# Refining a minibinder against an XRE-family transcriptional regulator

The target is a transcriptional regulator from Actinomycetes with an XRE-family helix-turn-helix domain.

Target sequence: MSDPGRAWEDHRRALGGFIRSQRKLARLSLRQLSALSNISNPYLSQIERGLHEPSVRVLHAIAEALDISAETLLLQAGLVREQAGGHPPAEAGASSAERAIRADPRLSDAQKEALISVYRSYTAGGPDGRDAP

The site combines the target's first helix, including P4, W8 and H11, with a nonpolar patch formed by V56, L59, A70, L74 and L79. Along its edge lie E53, R57 and H60.

The starting binder has 66 residues and presents two helices to this site.

Starting binder: SRRKFRTLMRMLDEMENYAQKLKREALAQVGGPNGEEARRLIAKLDRRLEELAAERRELEAERAAQ

Predicted complex (target, then binder):
Amino acid sequence: MSDPGRAWEDHRRALGGFIRSQRKLARLSLRQLSALSNISNPYLSQIERGLHEPSVRVLHAIAEALDISAETLLLQAGLVREQAGGHPPAEAGASSAERAIRADPRLSDAQKEALISVYRSYTAGGPDGRDAP
Amino acid sequence: SRRKFRTLMRMLDEMENYAQKLKREALAQVGGPNGEEARRLIAKLDRRLEELAAERRELEAERAAQ
């Protein structure tokens, strides 16, 4: 079951799936992402389906078009070896905003707790739960 | 720009490191029951590493021309 080709295929599919998920979150069609990244629609489709490993320039262009850091894209796809340290235990369900706050070296632990508490307060009820300013 | 160049170089480092990691794992399997798949993967990873090296040279040449 654990053959070497499967691990690489799984990795390409994870990268493609993450890109597709981020594109959908940004409410972009493949055609729109193609226009923003200057990468052809068929090539983007192949990348999203895990059929092609992109060049560094292509990956960087996709990250810019999706407004995410290239490092985040590599990390989510498992292309970057994760170092032990900085991150608290990953809780399933922690939002990307919460993880970004926890990882910010400019913030004290107290500031991180305060920001996460406020963020959770505003998001607890979904969009209709927002308090007026 | 200098920031974009540094970002691309860091990305290349990470992509090369990952390809090398997979190659080391595949090399460990060459003599086992998945030996043919391991050899095919090594060939693909060698092509990938050559592509990444070429990309690095192109970026370095562009930087030097500035």
């Amino acid at each position: 079951m654990s053959d070497p080709g499967r691990a690489w295929e799984d990795h390409r599919r994870a990268l493609g799936g993450f890109i597709r998920s981020q594109r959908k979150l940004a409410r972009l069609s493949l055609r729109q992402l193609s226009a923003l990244s200057n990468i052809s629609n068929p090539y983007l489709s192949q990348i999203e389906r895990g059929l092609h490993e992109p060049s560094v320039r292509v990956l960087h262009a996709i990250a810019e078009a999706l407004d995410i850091s290239a490092e985040t894209l590599l990390l989510q796809a498992g292309l970057v070896r994760e170092q032990a340290g900085g991150h608290p235990p990953a809780e399933a369900g922690a939002s990307s905003a919460e993880r970004a706050i926890r990882a910010d070296p400019r913030l004290s632990d107290a500031q991180k707790e305060a920001l996460i508490s406020v963020y959770r307060s505003y998001t607890a009820g979904g969009p209709d739960g927002r308090d007026a300013p | 720009s200098r920031r974009k160049f540094r970002t691309l170089m860091r990305m290349l480092d990470e992509m090369e490191n990952y390809a090398q990691k997979l190659k080391r794992e595949a090399l460990a399997q060459v003599g086992g029951p998945n030996g043919e798949e391991a050899r095919r993967l090594i060939a693909k990873l060698d092509r990938r590493l050559e592509e990444l090296a070429a990309e690095r040279r192109e970026l370095e040449a562009e930087r030097a021309a500035q």

All structures and binding changes here come from computation, not laboratory measurement. Each design is built on and compared with the incumbent, the best binder so far. Replacements are always in the binder.

## Design 1: L8R and E58P

For the L8R/E58P variant, binding to the target probably deteriorates sharply. No reliable bound structure emerges. In the incumbent, binder L8 on helix 1 rests against target V56 and H60, while binder E58 on helix 2 makes no consistent contact. Arginine brings charge to a nonpolar contact and proline tends to break helices, so either could be responsible.

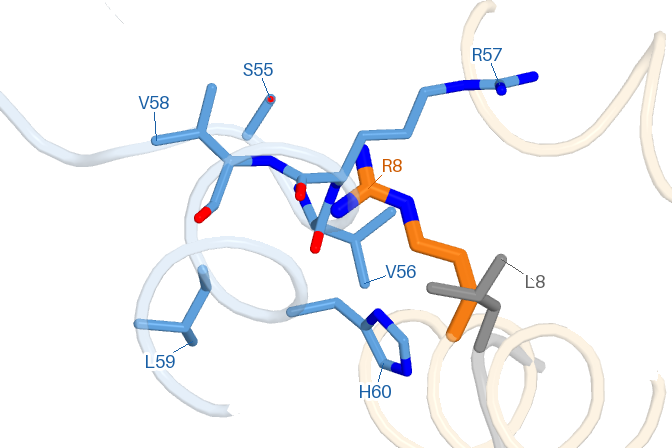
L8R overlaid on the earlier pose near target V56 and H60, with the old side chain gray, the new one orange and target residues blue. The close-ups each come from a single predicted structure, whose polar contacts are dashed; some don't hold up in repeat predictions, and the text doesn't count them.

## Design 2: L41Y

The L41Y variant is dropped, as it is predicted to bind worse. Tyrosine on helix 2 touches target P4 and W8, just as leucine does, but the binder's loop residue N34 loses target P4. The larger ring gains no new partner and may nudge the loop away.

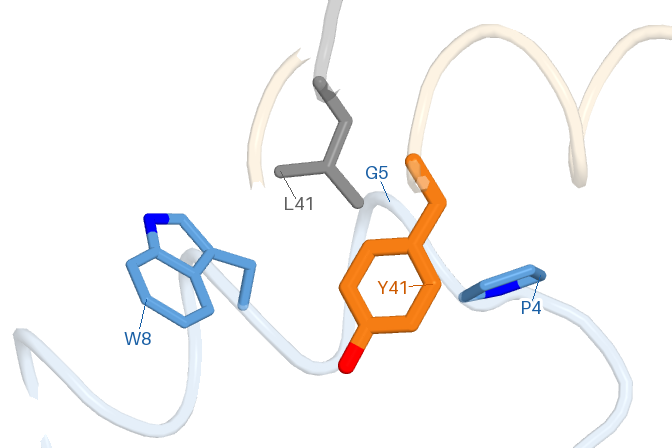
L41Y beside target P4, G5 and W8.

## Design 3: L12Y, A38F and E55G

Together, L12Y, A38F and E55G probably impair binding severely. The complex cannot be modelled with confidence. In the incumbent, binder L12 contacts target V56, binder A38 grazes target P4, and binder E55 lies against target S55 and V56, hydrogen-bonding to the latter's backbone. Glycine removes that side chain and the new rings may crowd the interface, but their effects cannot be separated.

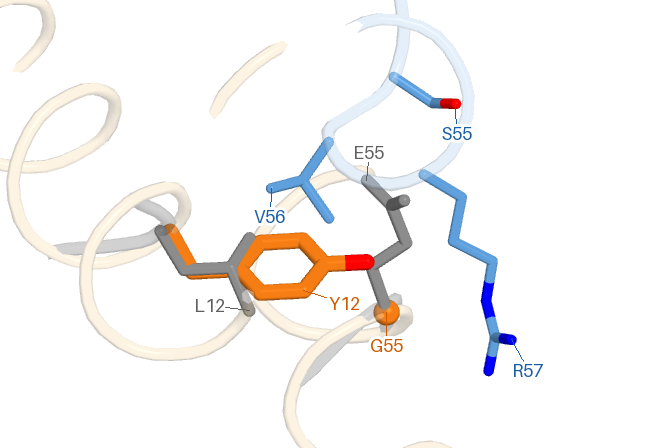
E55G and L12Y overlaid on the earlier pose near target S55, V56 and R57.

## Design 4: M11R and Y18F

For the M11R/Y18F variant, binding probably weakens greatly. Its placement on the target is uncertain. The incumbent's M11 nestles among target V56, L59, H60, A70 and L74, and its Y18 meets target H11 and L79. Burying arginine in a largely nonpolar pocket is usually costly, though this pair alone cannot assign the blame.

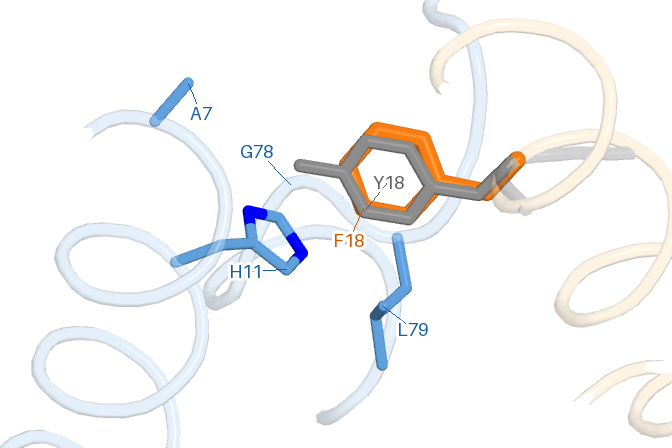
Y18F overlaid on the earlier pose near target H11 and L79.

## Design 5: K4H, Y18V and L59D

The K4H/Y18V/L59D variant is discarded, with far weaker binding expected. It yields no dependable pose. In the incumbent, binder K4 touches target H60, binder Y18 touches target H11 and L79, and binder L59 touches target R57. Valine has much less reach than tyrosine, and valine and aspartate both suit helices poorly. Any of the replacements could contribute.

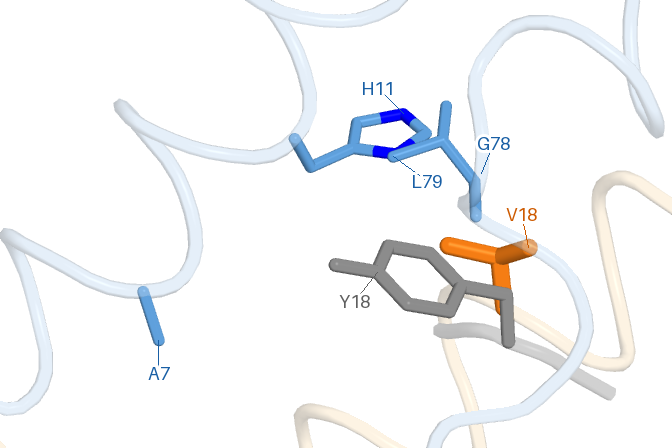
Y18V near target H11 and L79.

## Design 6: E37I and R48Q

E37I with R48Q probably harms binding substantially. On helix 2, isoleucine keeps the contact that glutamate makes with target P4. Glutamine still touches target E53, but lacks arginine's salt bridge to it and hydrogen bond to the backbone of target P54. Losing these without compensation may explain the decline, although neither replacement is tested alone.

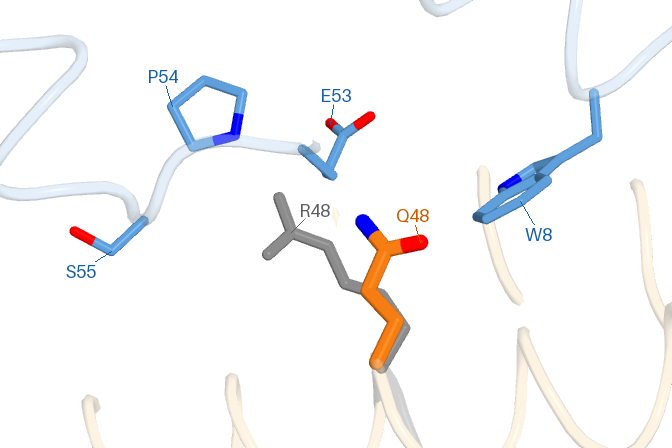
R48Q beside target E53 and P54.

## Design 7: M15I, L45F and E55T

For the M15I/L45F/E55T variant, binding probably falls steeply. Binder position 15 trades target V56 and L59 for L74. Threonine at 55 gives up glutamate's contacts, including the hydrogen bond to the backbone of target V56.

Phenylalanine at 45 keeps target W8 and adds P4, and several neighboring contacts rearrange. The binder seems to shift toward the target's first helix, which apparently does not repay the losses around target V56.

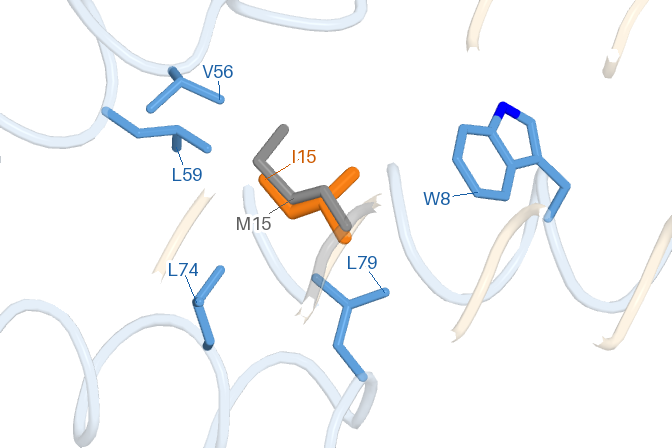
M15I near target V56, L59 and L74, with the old binder overlaid on the new pose.

## Design 8: Y18F

The Y18F variant is a keeper, predicted to bind the target better, and becomes the incumbent. Phenylalanine on helix 1 retains target H11 and L79 and adds W8. Without the hydroxyl, the ring may settle more comfortably into these mostly nonpolar surroundings. This also points to M11R as the likely problem in design 4.

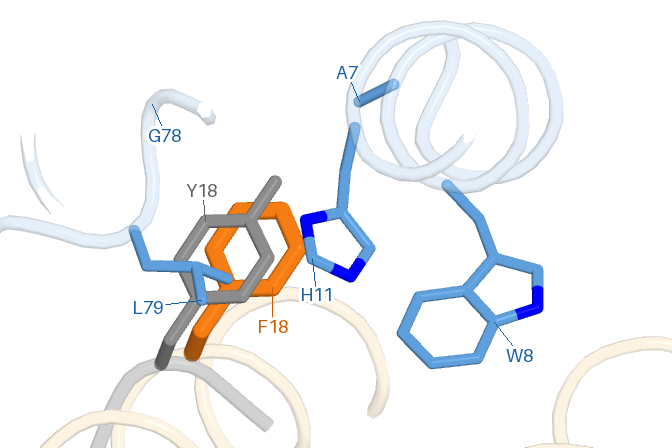
Y18F among target W8, H11 and L79.

## Design 9: A19Y, K44E and R48Y

A19Y, K44E and R48Y together probably improve binding. All are carried forward. Binder A19 and K44 have no consistent partners beforehand. Now tyrosine at 19 touches target W8 and hydrogen-bonds to target E53, while glutamate at 44 lies against target W8 and hydrogen-bonds to it.

Tyrosine at 48 keeps contact with target W8 and E53 but surrenders arginine's salt bridge and backbone hydrogen bond. Those bonds are therefore dispensable in this combination, perhaps because the new contacts compensate. No single replacement can take the credit.

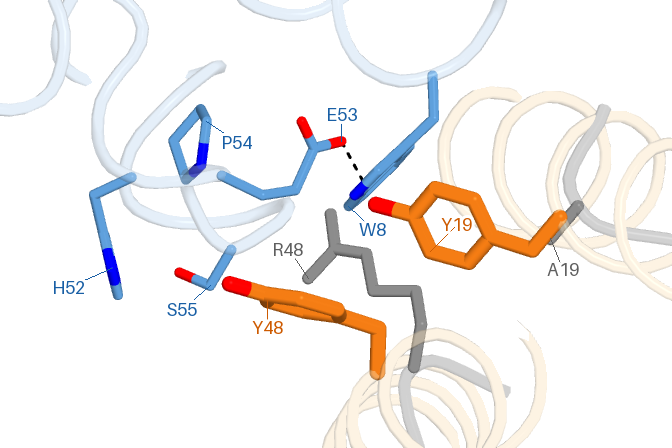
R48Y and A19Y around target W8 and E53.

## Design 10: K21S

For the K21S variant, binding probably stays about the same, so the incumbent stands. Lysine on helix 1 sits near the positive charge of target R81. Serine only brushes that residue, and binder F18 gains contact with it. Any repulsion at this edge seems too weak to matter.

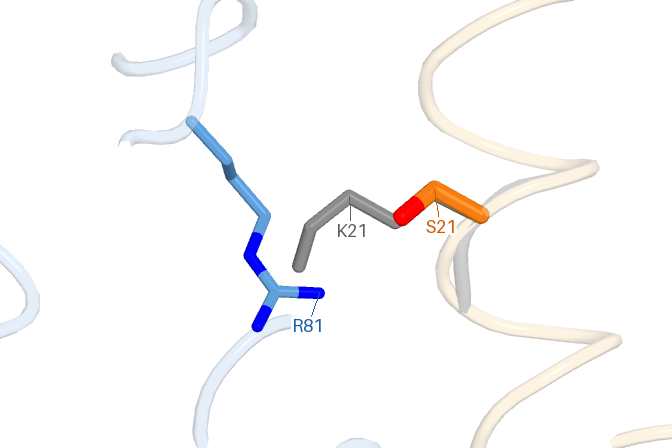
K21S near target R81, with the old binder overlaid on the new pose.

## Design 11: E62K

The E62K variant brings no predicted gain or loss and is set aside. On helix 2, the salt bridge to target R57 disappears and lysine finds no lasting partner. Binder L59 also loses target R57, but binder E55 now touches it and binder E58 forms a salt bridge with it. A nearby acid appears able to substitute.

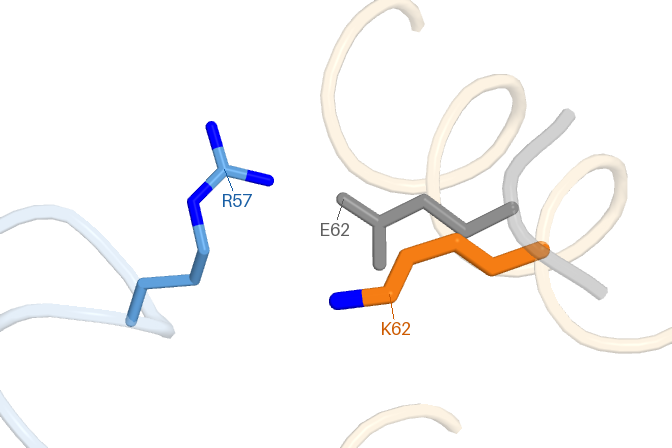
E62K near target R57.

## Design 12: Y19F, E25G and L41H

Combined, Y19F, E25G and L41H probably impair binding heavily. Phenylalanine at 19 still touches target W8 and E53 but cannot form tyrosine's hydrogen bond. Glycine at 25 keeps only a glancing contact with target P4, and histidine at 41 leaves target P4 and W8 for G5.

Binder F18 also loses target W8, binder L22 loses target P4, and binder E44 loses its hydrogen bond. The result suggests a general loosening around the target's first helix.

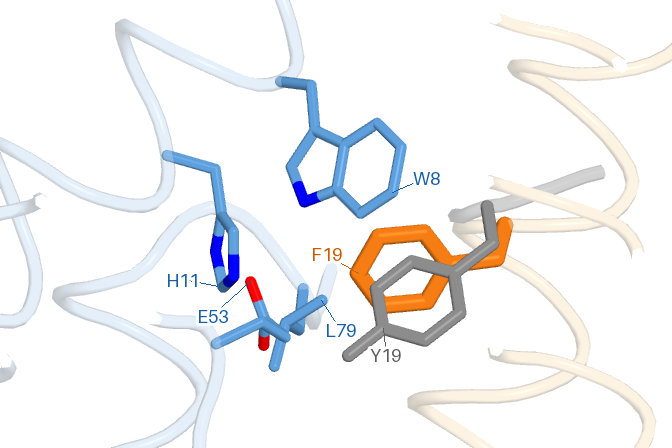
Y19F beside target W8 and E53.

## Design 13: L22I

For the L22I variant, binding probably persists largely unchanged, and the incumbent remains. Leucine on helix 1 touches target P4 and W8, whereas isoleucine reaches only P4. Elsewhere, binder M15 gains target L79, binder A26 gains target P4, and binder L8 loses target V56. Small adjustments seem to accommodate a similar nonpolar side chain.

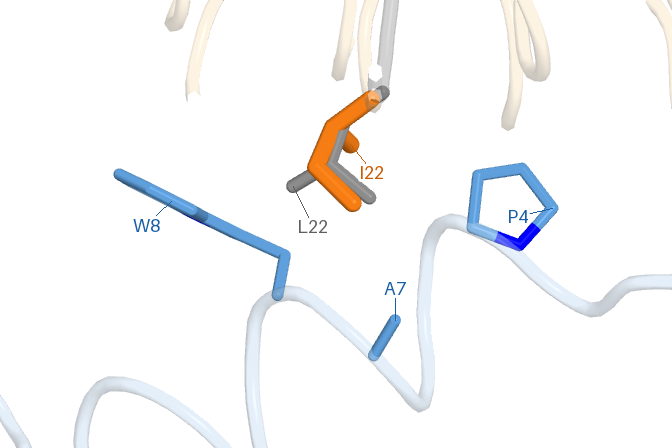
L22I near target P4 and W8.

## Design 14: L22P

The L22P variant is rejected, with much poorer binding predicted. Proline holds neither target P4 nor W8. Binder F18 and Y48 also lose target W8, and binder E25 loses target P4, despite new polar contacts to target P54 and R57. Since isoleucine is tolerated here, the likely cause is proline distorting helix 1.

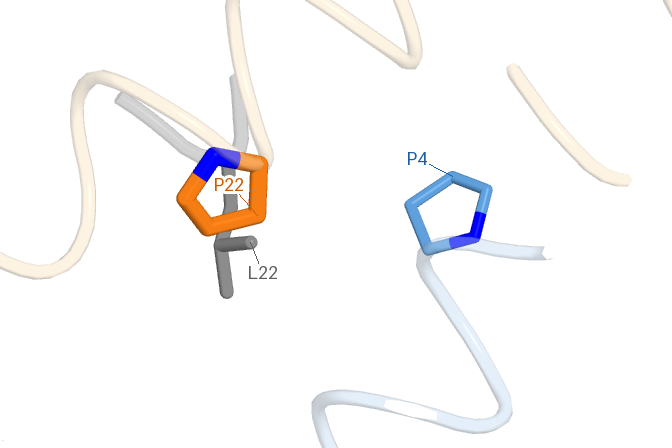
L22P near target P4, with the old binder overlaid on the new pose.

## Design 15: E14T and L59I

E14T with L59I probably strengthens binding. This pair becomes the incumbent. On helix 1, position 14 keeps target L74 and exchanges target V80 for L79. On helix 2, isoleucine preserves leucine's contact with target R57. Binder E25 gains a hydrogen bond to target S2 and binder E55 reaches target R57, while binder L8 loses target V56.

Small, uncharged threonine may suit the target's leucines better than glutamate does, but the benefit could come from either replacement.

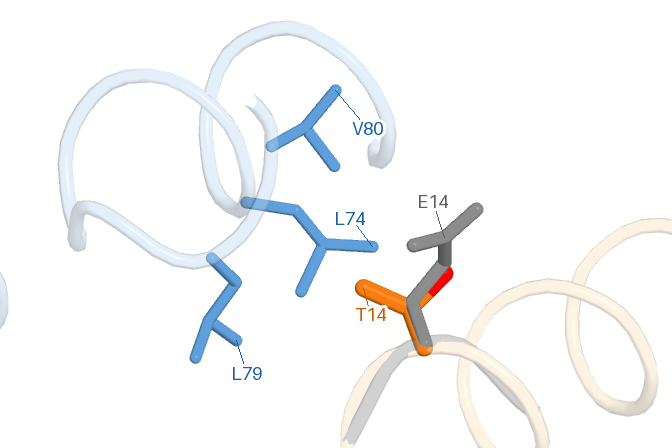
E14T beside target L74, L79 and V80.

## Design 16: M11Y

For the M11Y variant, binding probably worsens markedly. Tyrosine keeps target V56, L59 and L74 and adds A77, but loses H60 and A70. Binder T14 comes away from target L74 and L79, and binder F18 from target L79. The rigid ring apparently fits this pocket less well than flexible methionine and displaces its neighbors.

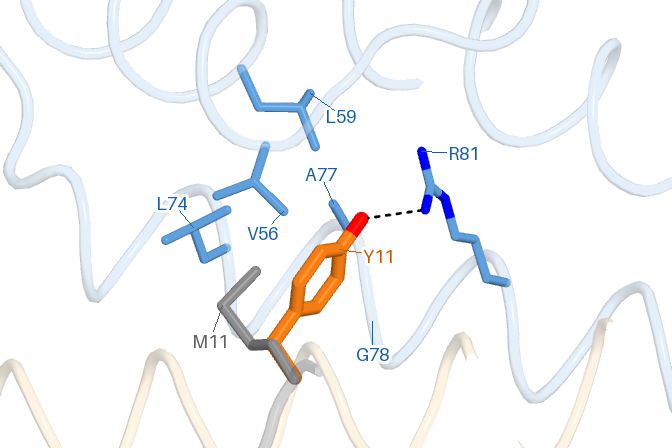
M11Y among target V56, L59, L74 and A77, with the old binder overlaid on the new pose.

## Design 17: Q29H

The Q29H variant is expected to bind about equally well and is not retained. Histidine on helix 1 keeps target P4 but lacks glutamine's hydrogen bond to the backbone of target S2. Binder E25 also loses its bond to target S2, while binder E37 picks up that residue's backbone. The hydrogen bonds at this end appear interchangeable.

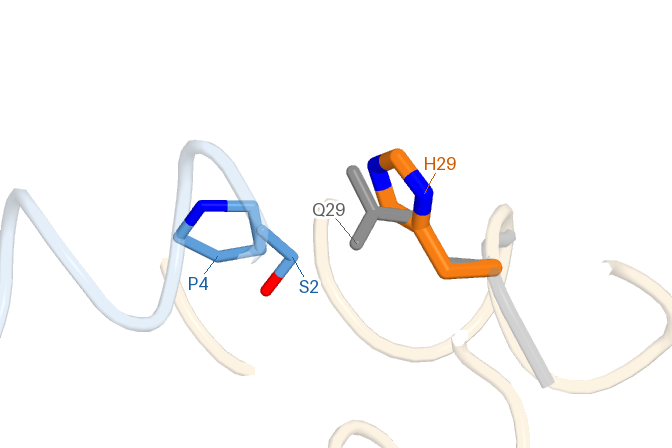
Q29H beside target S2 and P4.

## The resulting binder

The best binder is design 15, carrying E14T, Y18F, A19Y, K44E, R48Y and L59I. It is predicted to bind far better than the starting design, with a confidently modelled interface.

Final binder: SRRKFRTLMRMLDTMENFYQKLKREALAQVGGPNGEEARRLIAELDRYLEELAAERREIEAERAAQ

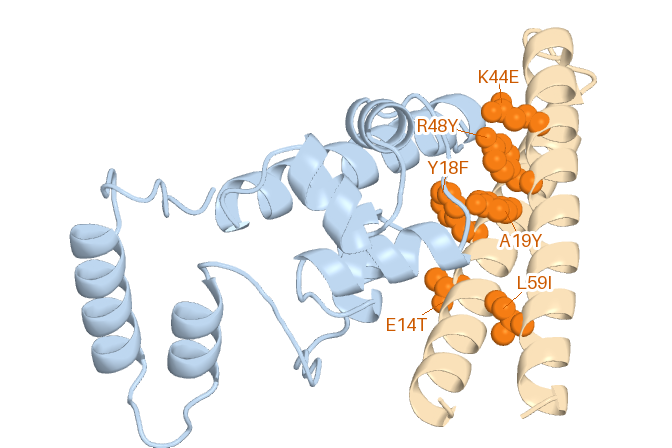
The final complex, with the target pale blue, the binder pale orange and side chains that differ from the start as orange spheres.

## What this target wants

The predictions favor a flexible, nonpolar side chain at binder position 11, where methionine fills the pocket of target V56, L59, H60, A70 and L74. Binder L8, L12 and M15 flank it, and T14 meets target L74 and L79.

Around target W8, they favor aromatic and aliphatic side chains: phenylalanine at binder position 18, leucine or isoleucine at 22, and leucines at 41 and 45. Binder Y19, E44 and Y48 are favored as a group, combining close packing with hydrogen bonds to target W8 and E53. In the final model, binder E44 also forms a salt bridge with target R12.

Glutamate at binder position 55, which bonds to the backbone of target V56 and R57, looks worth keeping, although it is only ever replaced alongside other residues. Binder positions 21, 29 and 62 appear more tolerant.

The predictions disfavor tyrosine and probably arginine at binder position 11, tyrosine at 41, and proline within the contacting helices.